User: The target is a nuclear transport factor 2 family protein from an unclassified Ideonella. Its site mixes greasy and aromatic side chains with charged and polar groups, so a nanobody has to cover nonpolar surface while replacing the hydrogen bonds that water would otherwise supply.

The target sequence is: MTAGLSLASLPRRFARPLLAACMACLPALAAAATTEEELRAVEDQRQEAIRIQDFATLGRIYAPEFVAVDGSGQVIDRSQLFQVFAKGGSAQKFSTDEIRVLDLGETAVFIGRLVARAPTGVITYSARFSHVFVRRDGHWLCVSGQSTTIPEP

The starting nanobody is: QVQLVESGGGSVQAGGSLRLSCAASGYTLSGYDVAWFRQAPGKGDERVAVIDLSSGTTNYADSVKGRFTISQDNAKNTVYLQMNSLKPEDTALYYCASIRDGGGFVPFTNWGQGTQVTVSS

Here is the predicted structure of the unmutated complex.
Amino acid sequence: MTAGLSLASLPRRFARPLLAACMACLPALAAAATTEEELRAVEDQRQEAIRIQDFATLGRIYAPEFVAVDGSGQVIDRSQLFQVFAKGGSAQKFSTDEIRVLDLGETAVFIGRLVARAPTGVITYSARFSHVFVRRDGHWLCVSGQSTTIPEP
Amino acid sequence: QVQLVESGGGSVQAGGSLRLSCAASGYTLSGYDVAWFRQAPGKGDERVAVIDLSSGTTNYADSVKGRFTISQDNAKNTVYLQMNSLKPEDTALYYCASIRDGGGFVPFTNWGQGTQVTVSS
């Protein structure tokens, strides 16, 4: 048992079966999540929030100033995107794979493949999309994005 | 309640014709892409025809070009697949799916249970 709080030094038993007690080592010993790990978690939250129509969570993911280019080439804001999400609620099953994250420090670009599958397993729709995130007050906020439908082979 | 329902399948002899229907209820197909897929034993799933209901643009698999025609009837909220010059190789379960790009950030996808087409020699 090696803990930073045992000063001078314990004996305790070291052998220690220590403890006991704290076993709680300092939180600083835990590895920090990478930007990719953080943004994968945000994408999972986004998909769940869309599925259950949790617009409070969606409002914490998408910045108020969000603006994107949709698959038809229109520029849309956050309110317009949320109207789209509201229409597509409960029947949808989709996933995101082929993820690539460009970590630029206070900015990151998340690229993924959005996939919808029929119960037979066939892909009925897929698109390549990007989300641009900025770190603000310790959180990632999506400020922009774009998508393009993937043609069938 | 949102549904897609296929109909018009059945048995036909080679060289014959069938028309499949894909009818939506609980939502309007306008603004969607509608695709017909088929699943045959030993061949996996194939997307045979697609129509973009906003533009009317159509696309076909090479295996069915010139023989199959996809079309819509907006008043009936229905998409059709006219299948002519049928071959035994066209034997499959046919199902339709409606697909709309949700701005590229969520798909709108529904599909039916399918209708069987059997083409005998």
């Amino acid at each position: 048992m090696t803990a930073g709080l045992s000063l001078a030094s314990l004996p305790r038993r070291f052998a220690r079966p220590l403890l006991a007690a704290c076993m709680a080592c300092l939180p600083a010993l835990a590895a920090a999540a990478t930007t990719e790990e953080e943004l994968r978690a945000v994408e999972d939250q986004r998909q769940e929030a869309i599925r259950i129509q949790d617009f409070a969570t969606l409002g914490r993911i998408y910045a108020p100033e969000f603006v994107a280019v949709d698959g038809s080439g229109q520029v849309i804001d956050r309110s317009q995107l949320f109207q789209v999400f509201a229409k597509g609620g409960s029947a949808q099953k989709f996933s995101t794979d082929e993820i690539r994250v460009l970590d630029l420090g206070e900015t990151a670009v998340f690229i993924g493949r959005l996939v919808a599958r029929a119960p037979t397993g066939v892909i009925t729709y897929s698109a390549r999309f990007s989300h641009v995130f900025v770190r603000r007050d310790g959180h990632w906020l999506c400020v922009s994005g774009q998508s393009t439908t993937i043609p069938e082979p | 309640q949102v549904q897609l329902v296929e109909s018009g399948g059945g048995s036909v002899q080679a060289g014959g014709s069938l028309r499949l229907s894909c009818a939506a209820s609980g939502y309007t197909l306008s603004g969607y892409d509608v695709a017909w897929f088929r699943q045959a034993p030993g061949k996996g799933d194939e997307r045979v025809a697609v129509i973009d209901l906003s533009s009317g643009t159509t696309n076909y698999a090479d295996s069915v070009k010139g023989r199959f025609t996809i079309s819509q009837d907006n008043a009936k909220n229905t998409v059709y697949l006219q299948m002519n010059s049928l071959k035994p190789e066209d034997t499959a379960l046919y199902y339709c799916a409606s697909i709309r790009d949700g701005g590229g950030f969520v798909p709108f996808t529904n599909w039916g249970q399918g209708t069987q087409v059997t083409v005998s020699s």

How is each mutant judged?

Model: The structures are computer models, and every outcome is predicted from them rather than measured. Each mutant is built on the best design so far, the incumbent, and compared with it.

User: What happens with G102S and G104D, in the binder's CDR3 loop?

Model: This mutant underperforms badly in silico, so the starting design stays. Originally, G102 grazes target V84 and the G104 backbone hydrogen-bonds to target S147. The mutant cannot be placed reliably. The loop may need glycine's small size or flexibility at 104, but neither substitution is tested alone.

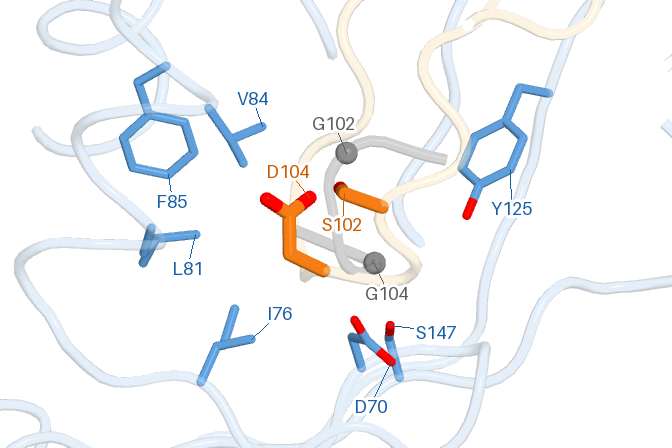
G102S and G104D near target V84, Y125 and S147, with old side chains gray, new ones orange and target residues blue. Each close-up shows one of several predicted models, with close polar atoms joined by dashes; a bond that most other predictions lack is treated as absent in the text.

User: And F105I, further along that loop?

Model: It also falls far short and is dropped. F105 lies against target A68, L81, F85, F129 and H131, among others, while its backbone hydrogen-bonds to target R46. With isoleucine, no trustworthy complex emerges, suggesting that a shorter, branched chain cannot fill the ring's space.

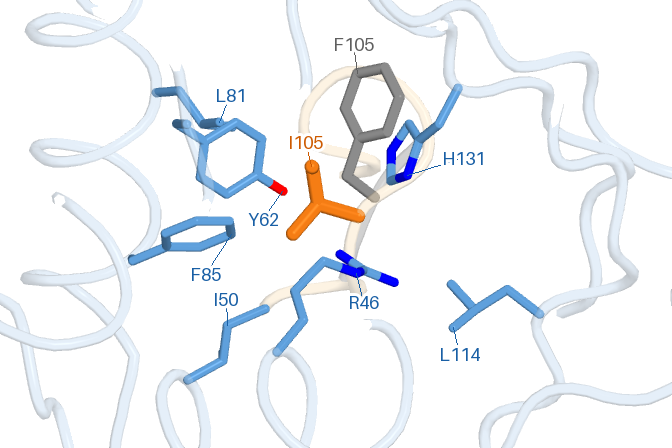
F105I among target R46, L81, F85 and H131.

User: What about G102Y with V106T, both in CDR3?

Model: The pair outperforms the start in silico and becomes the incumbent. Y102 rests against target I76 and V84, surface that glycine hardly reaches. T106 keeps valine's contact with target F85 but gives up I50 and F94. The binder shifts, gaining a salt bridge from R100 to target D70 and a backbone hydrogen bond from D101 to target G71, while its framework Y95 leaves target T120. The added ring plausibly helps, though the credit cannot be divided.

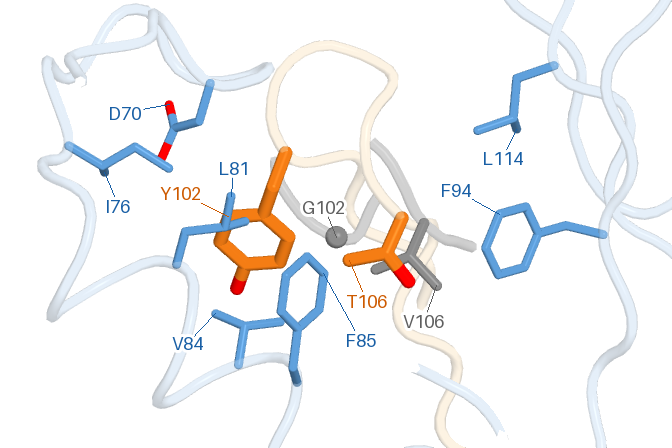
G102Y and V106T with target I76, V84, F85 and F94.

User: How does D101L fare in CDR3?

Model: It underperforms by a wide margin and is discarded. Besides its backbone bond to target G71, D101 hydrogen-bonds to target Y125 and S147. Leucine's side chain has no polar atoms to offer, which may be why its modelled placement is uncertain.

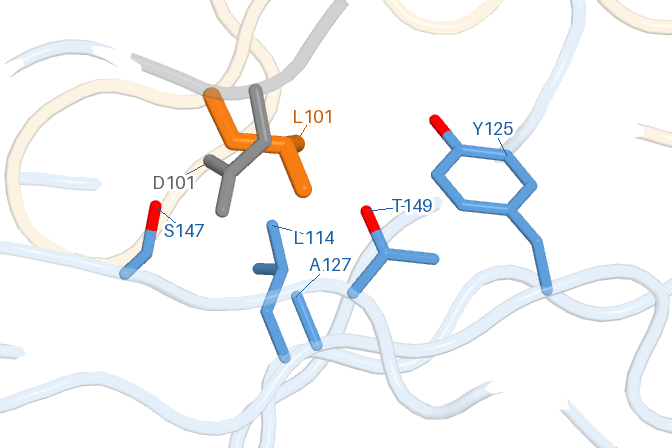
D101L beside target Y125, A127 and S147.

User: What do G103S and G104Y do in the same loop?

Model: They do far worse than the incumbent, which stays. The backbones of G103 and G104 hydrogen-bond to target H131 and S147 respectively, and the mutant finds no convincing fit. Such a close approach to the target's strands probably leaves little room for side chains.

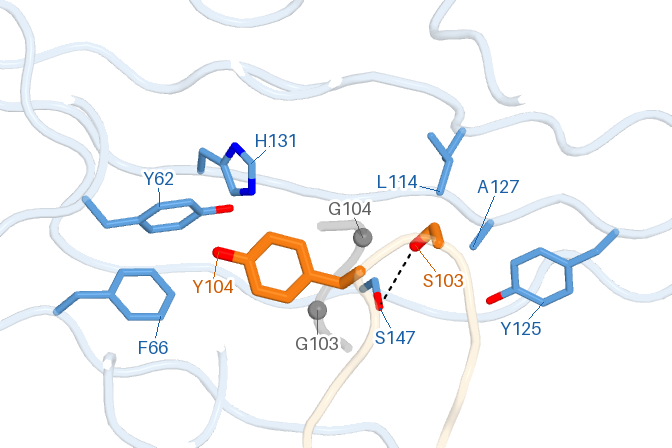
G103S and G104Y near target Y125, H131 and S147.

User: And D33T, in CDR1?

Model: This substitution strongly outperforms the incumbent in silico and is carried forward. Aspartate only brushes target Y125, whereas threonine settles against it. In CDR2, S54 gains a hydrogen bond to the target G71 backbone, and T57 meets target P151. A neutral side chain with a methyl group likely suits the aromatic neighbour better than a carboxylate, which is costly to strip of water.

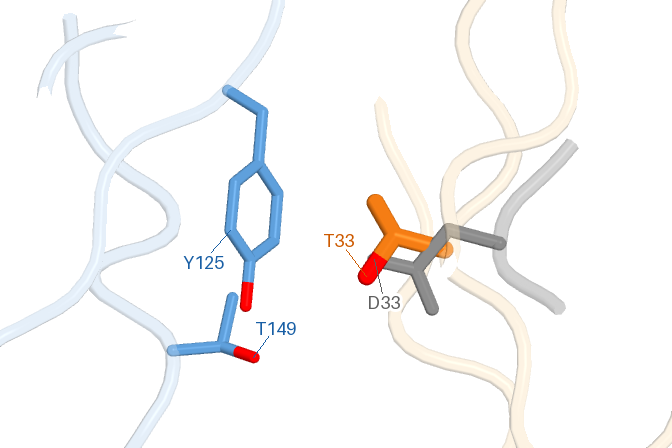
D33T with target Y125 and T149.

User: Does D52Q, in CDR2, change anything?

Model: It is roughly a tie, so D52 remains. Glutamine turns a marginal contact with target T149 into a fuller one, but the extra contact brings no predicted benefit.

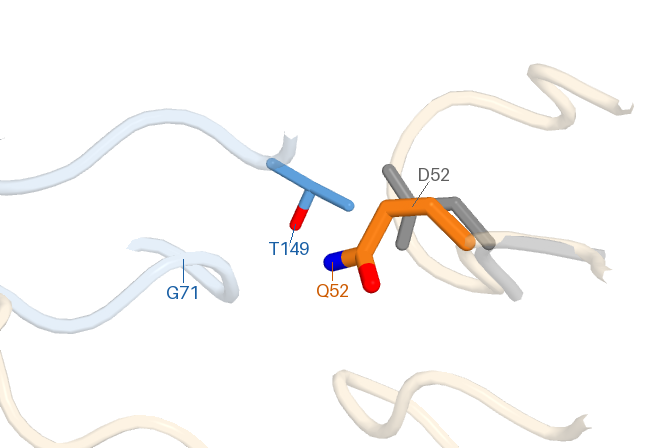
D52Q with target G71 and T149.

User: Back in CDR3, what about G103V?

Model: The mutant underperforms heavily and is set aside. Valine keeps the backbone bond to target H131 and adds contacts with target D70, G145 and Q146. Elsewhere, however, binder R47 and S54 lose their hydrogen bonds to target T124 and G71. Making room for a side chain here seems to cost interactions farther away.

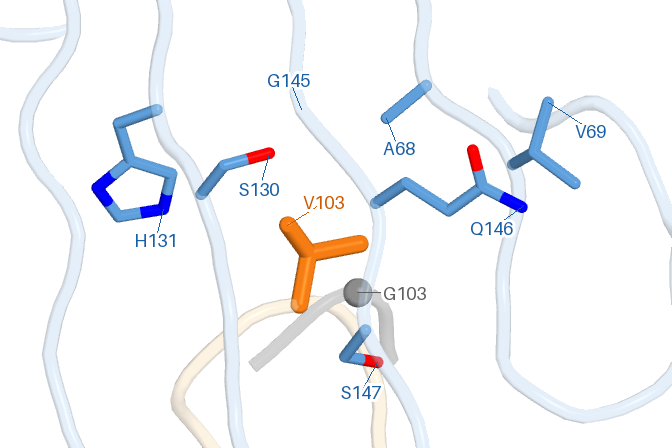
G103V near target H131, G145 and Q146.

User: What comes of P107V, also in CDR3?

Model: It outperforms the incumbent in silico and takes its place. Proline touches target Q92, F94, L114 and A116, while valine touches L114 and Y125. Nonpolar contact with that tyrosine, or a backbone freed from proline's ring, may explain the gain, but the contacts alone do not settle it.

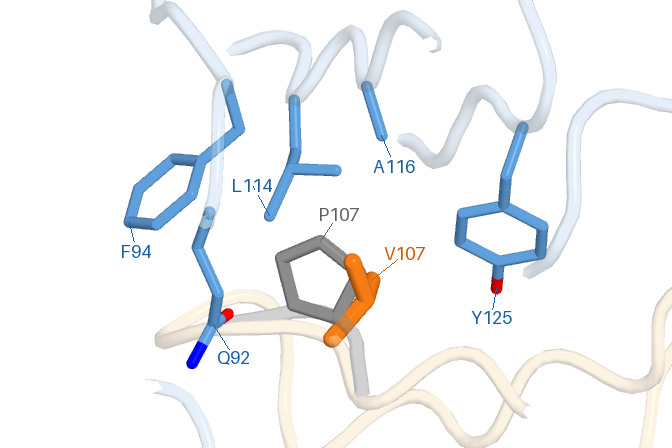
P107V among target F94, L114, A116 and Y125.

User: And T57V in CDR2 together with D101V in CDR3?

Model: The result is far poorer, and neither is kept. V57 loses threonine's contact with target P151. V101 still leans on target Y125 but lacks aspartate's hydrogen bonds to target G71, Y125 and S147. The binder also moves, and its T33 parts from target Y125. Alongside D101L, this suggests that 101 needs polar bonding, although T57V may share the blame.

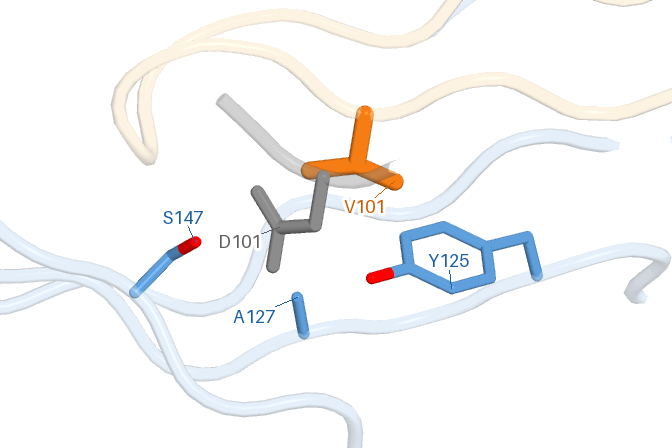
D101V beside target Y125, A127 and S147.

User: How about T57I with G103S?

Model: This pair underperforms severely, leaving the incumbent in place. Isoleucine fails to hold target P151. S103 meets target D70 but loses glycine's backbone bond to target H131, and neighbouring R100 and D101 lose bonds to target S72 and G71. Even a small side chain may disturb this stretch, though its effect is not separated from that of T57I.

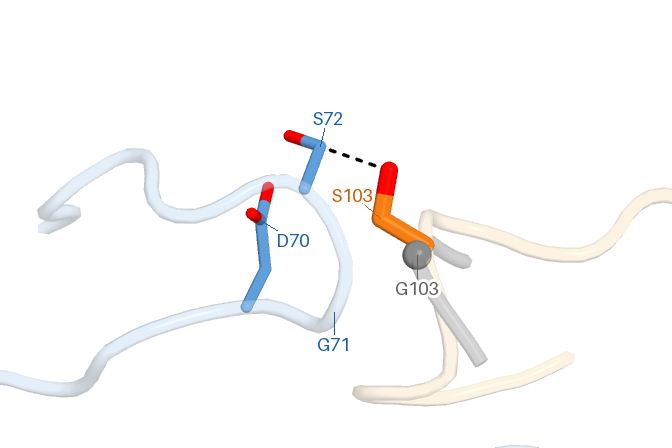
G103S near target D70, G71 and S72, with the old binder laid onto the new pose.

User: What does I99S do, near the start of CDR3?

Model: It ranks far below the incumbent and is rejected. I99 sits against target Y125, and with serine the model yields no dependable arrangement. A small hydroxyl side chain presumably cannot give that ring the same nonpolar cover.

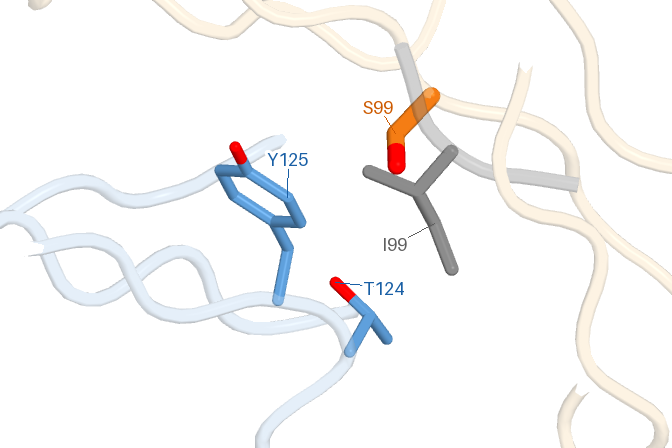
I99S with target T124 and Y125.

User: And S54R in CDR2 with F105P in CDR3?

Model: Together they greatly underperform in silico and are dropped. Arginine trades serine's hydrogen bond to target G71 for a glancing contact with target S72. P105 keeps the backbone bond to target R46 and touches target L114, F129 and H131, but loses the ring's reach to target Y62, F66, L81 and others. The binder shifts as well. Given F105I, the missing ring is a likely contributor.

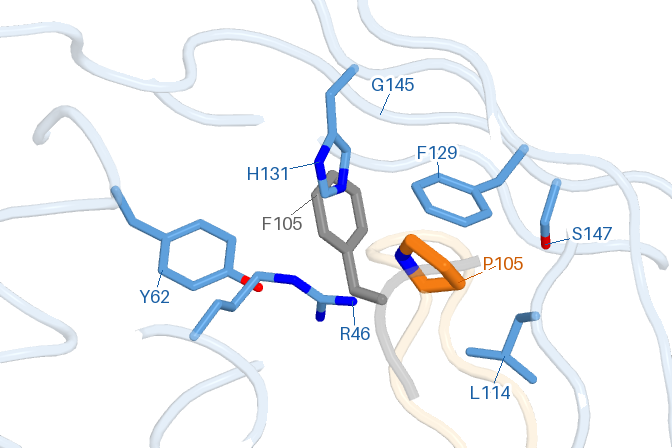
F105P among target R46, Y62, F129 and H131.

User: What about N59D, in CDR2?

Model: It comes out about level, and N59 is retained. Both side chains lie against target P151 and E152. Neither the new charge near that glutamate nor the loss of a hydrogen bond from binder R100 to target S72 makes an evident difference.

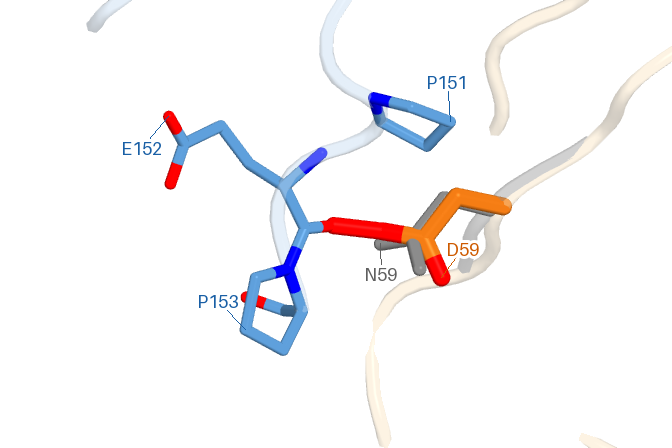
N59D beside target P151, E152 and P153.

User: How do I99M and Y102I fare in CDR3?

Model: They underperform sharply, so the incumbent stands. Methionine still contacts target Y125, and I102 keeps target V84 while exchanging I76 for L81. Binder F105 loses that same L81, and T106 loses target F94. Shape appears to matter as well as greasiness, though either substitution could be responsible.

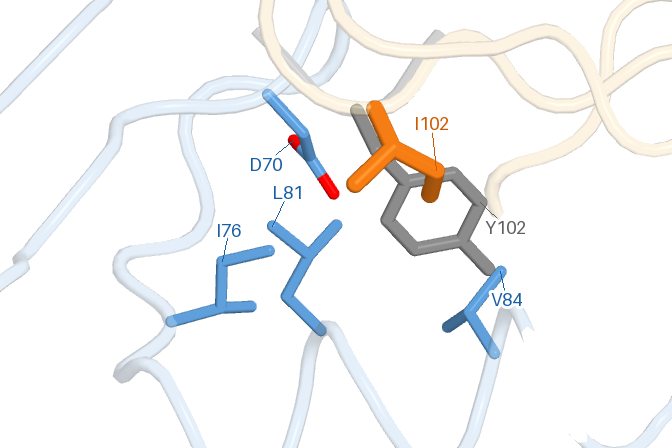
Y102I with target I76, L81 and V84.

User: And F105L with T106V, in that loop too?

Model: This mutant underperforms, though less drastically, and is not adopted. Leucine preserves the bond to target R46 and contacts with target Y62, F66, L81 and H131, but no longer reaches A68, C142, S144 or G145. V106 holds target F85 and loses F94, which binder V107 picks up. Leucine may be a partial stand-in for the ring, but the paired change clouds that reading.

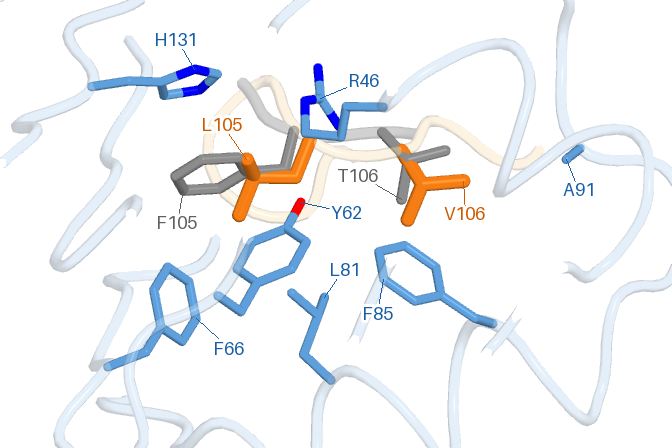
F105L and T106V among target Y62, F66, F85 and H131.

User: What happens with G31R and T33K, in CDR1?

Model: The incumbent outperforms this mutant by a long way and stays. G31 skims target G71 and S72, whereas arginine finds no lasting partner. Lysine gives up threonine's contact with target Y125 and scarcely reaches target T149, while binder S54 and T57 lose their holds on target G71 and P151. Like the original aspartate, lysine may be ill suited to 33 because of its charge, though G31R could contribute.

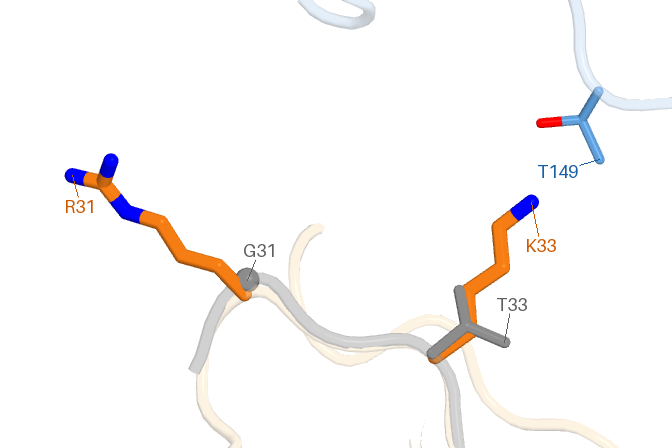
G31R and T33K with target T149, the old binder laid onto the new pose.

User: Which design is best overall?

Model: The one carrying D33T, G102Y, V106T and P107V. It far outperforms the start in silico, and its interface is predicted with confidence.

Its sequence is: QVQLVESGGGSVQAGGSLRLSCAASGYTLSGYTVAWFRQAPGKGDERVAVIDLSSGTTNYADSVKGRFTISQDNAKNTVYLQMNSLKPEDTALYYCASIRDYGGFTVFTNWGQGTQVTVSS

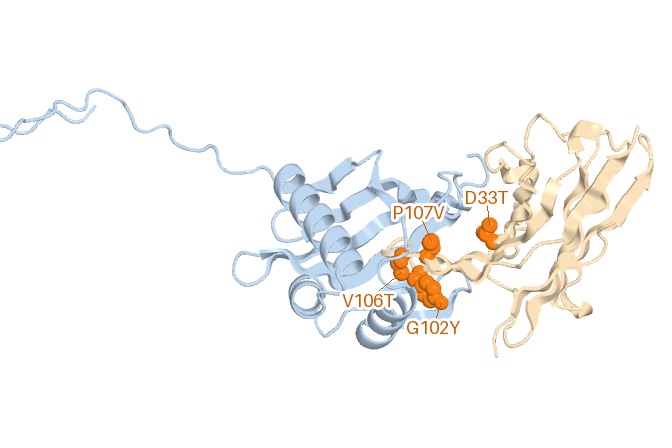
The whole final complex, with the target pale blue, the binder pale orange and side chains that differ from the start as orange spheres.

User: So what does this target want from a binder?

Model: The predictions favor an interface carried by CDR3. They prefer phenylalanine at 105, filling the space lined by target Y62, F66, L81 and H131, and glycines at 103 and 104, whose backbones bond to target H131 and S147. Aspartate at 101 supplies hydrogen bonds, and R100 pairs with target D70. Tyrosine at 102 and threonine at 106 are favored as a pair, covering target I76, V84, F85 and F94.

Around target Y125, the preference is for neutral, branched side chains: threonine at 33, isoleucine at 99 and valine at 107. The binder's framework F37, D45, R47 and W111 meet the target stretch from A118 to T124, but their importance is untested. Binder positions 52 and 59 tolerate the polar swaps tried, without gain.

The predictions argue against aliphatic replacements at 101 or 105, added bulk at 103, serine at 99 and charge at 33. On the weaker evidence of paired substitutions, they also discourage side chains at 104 and purely nonpolar ones at 57.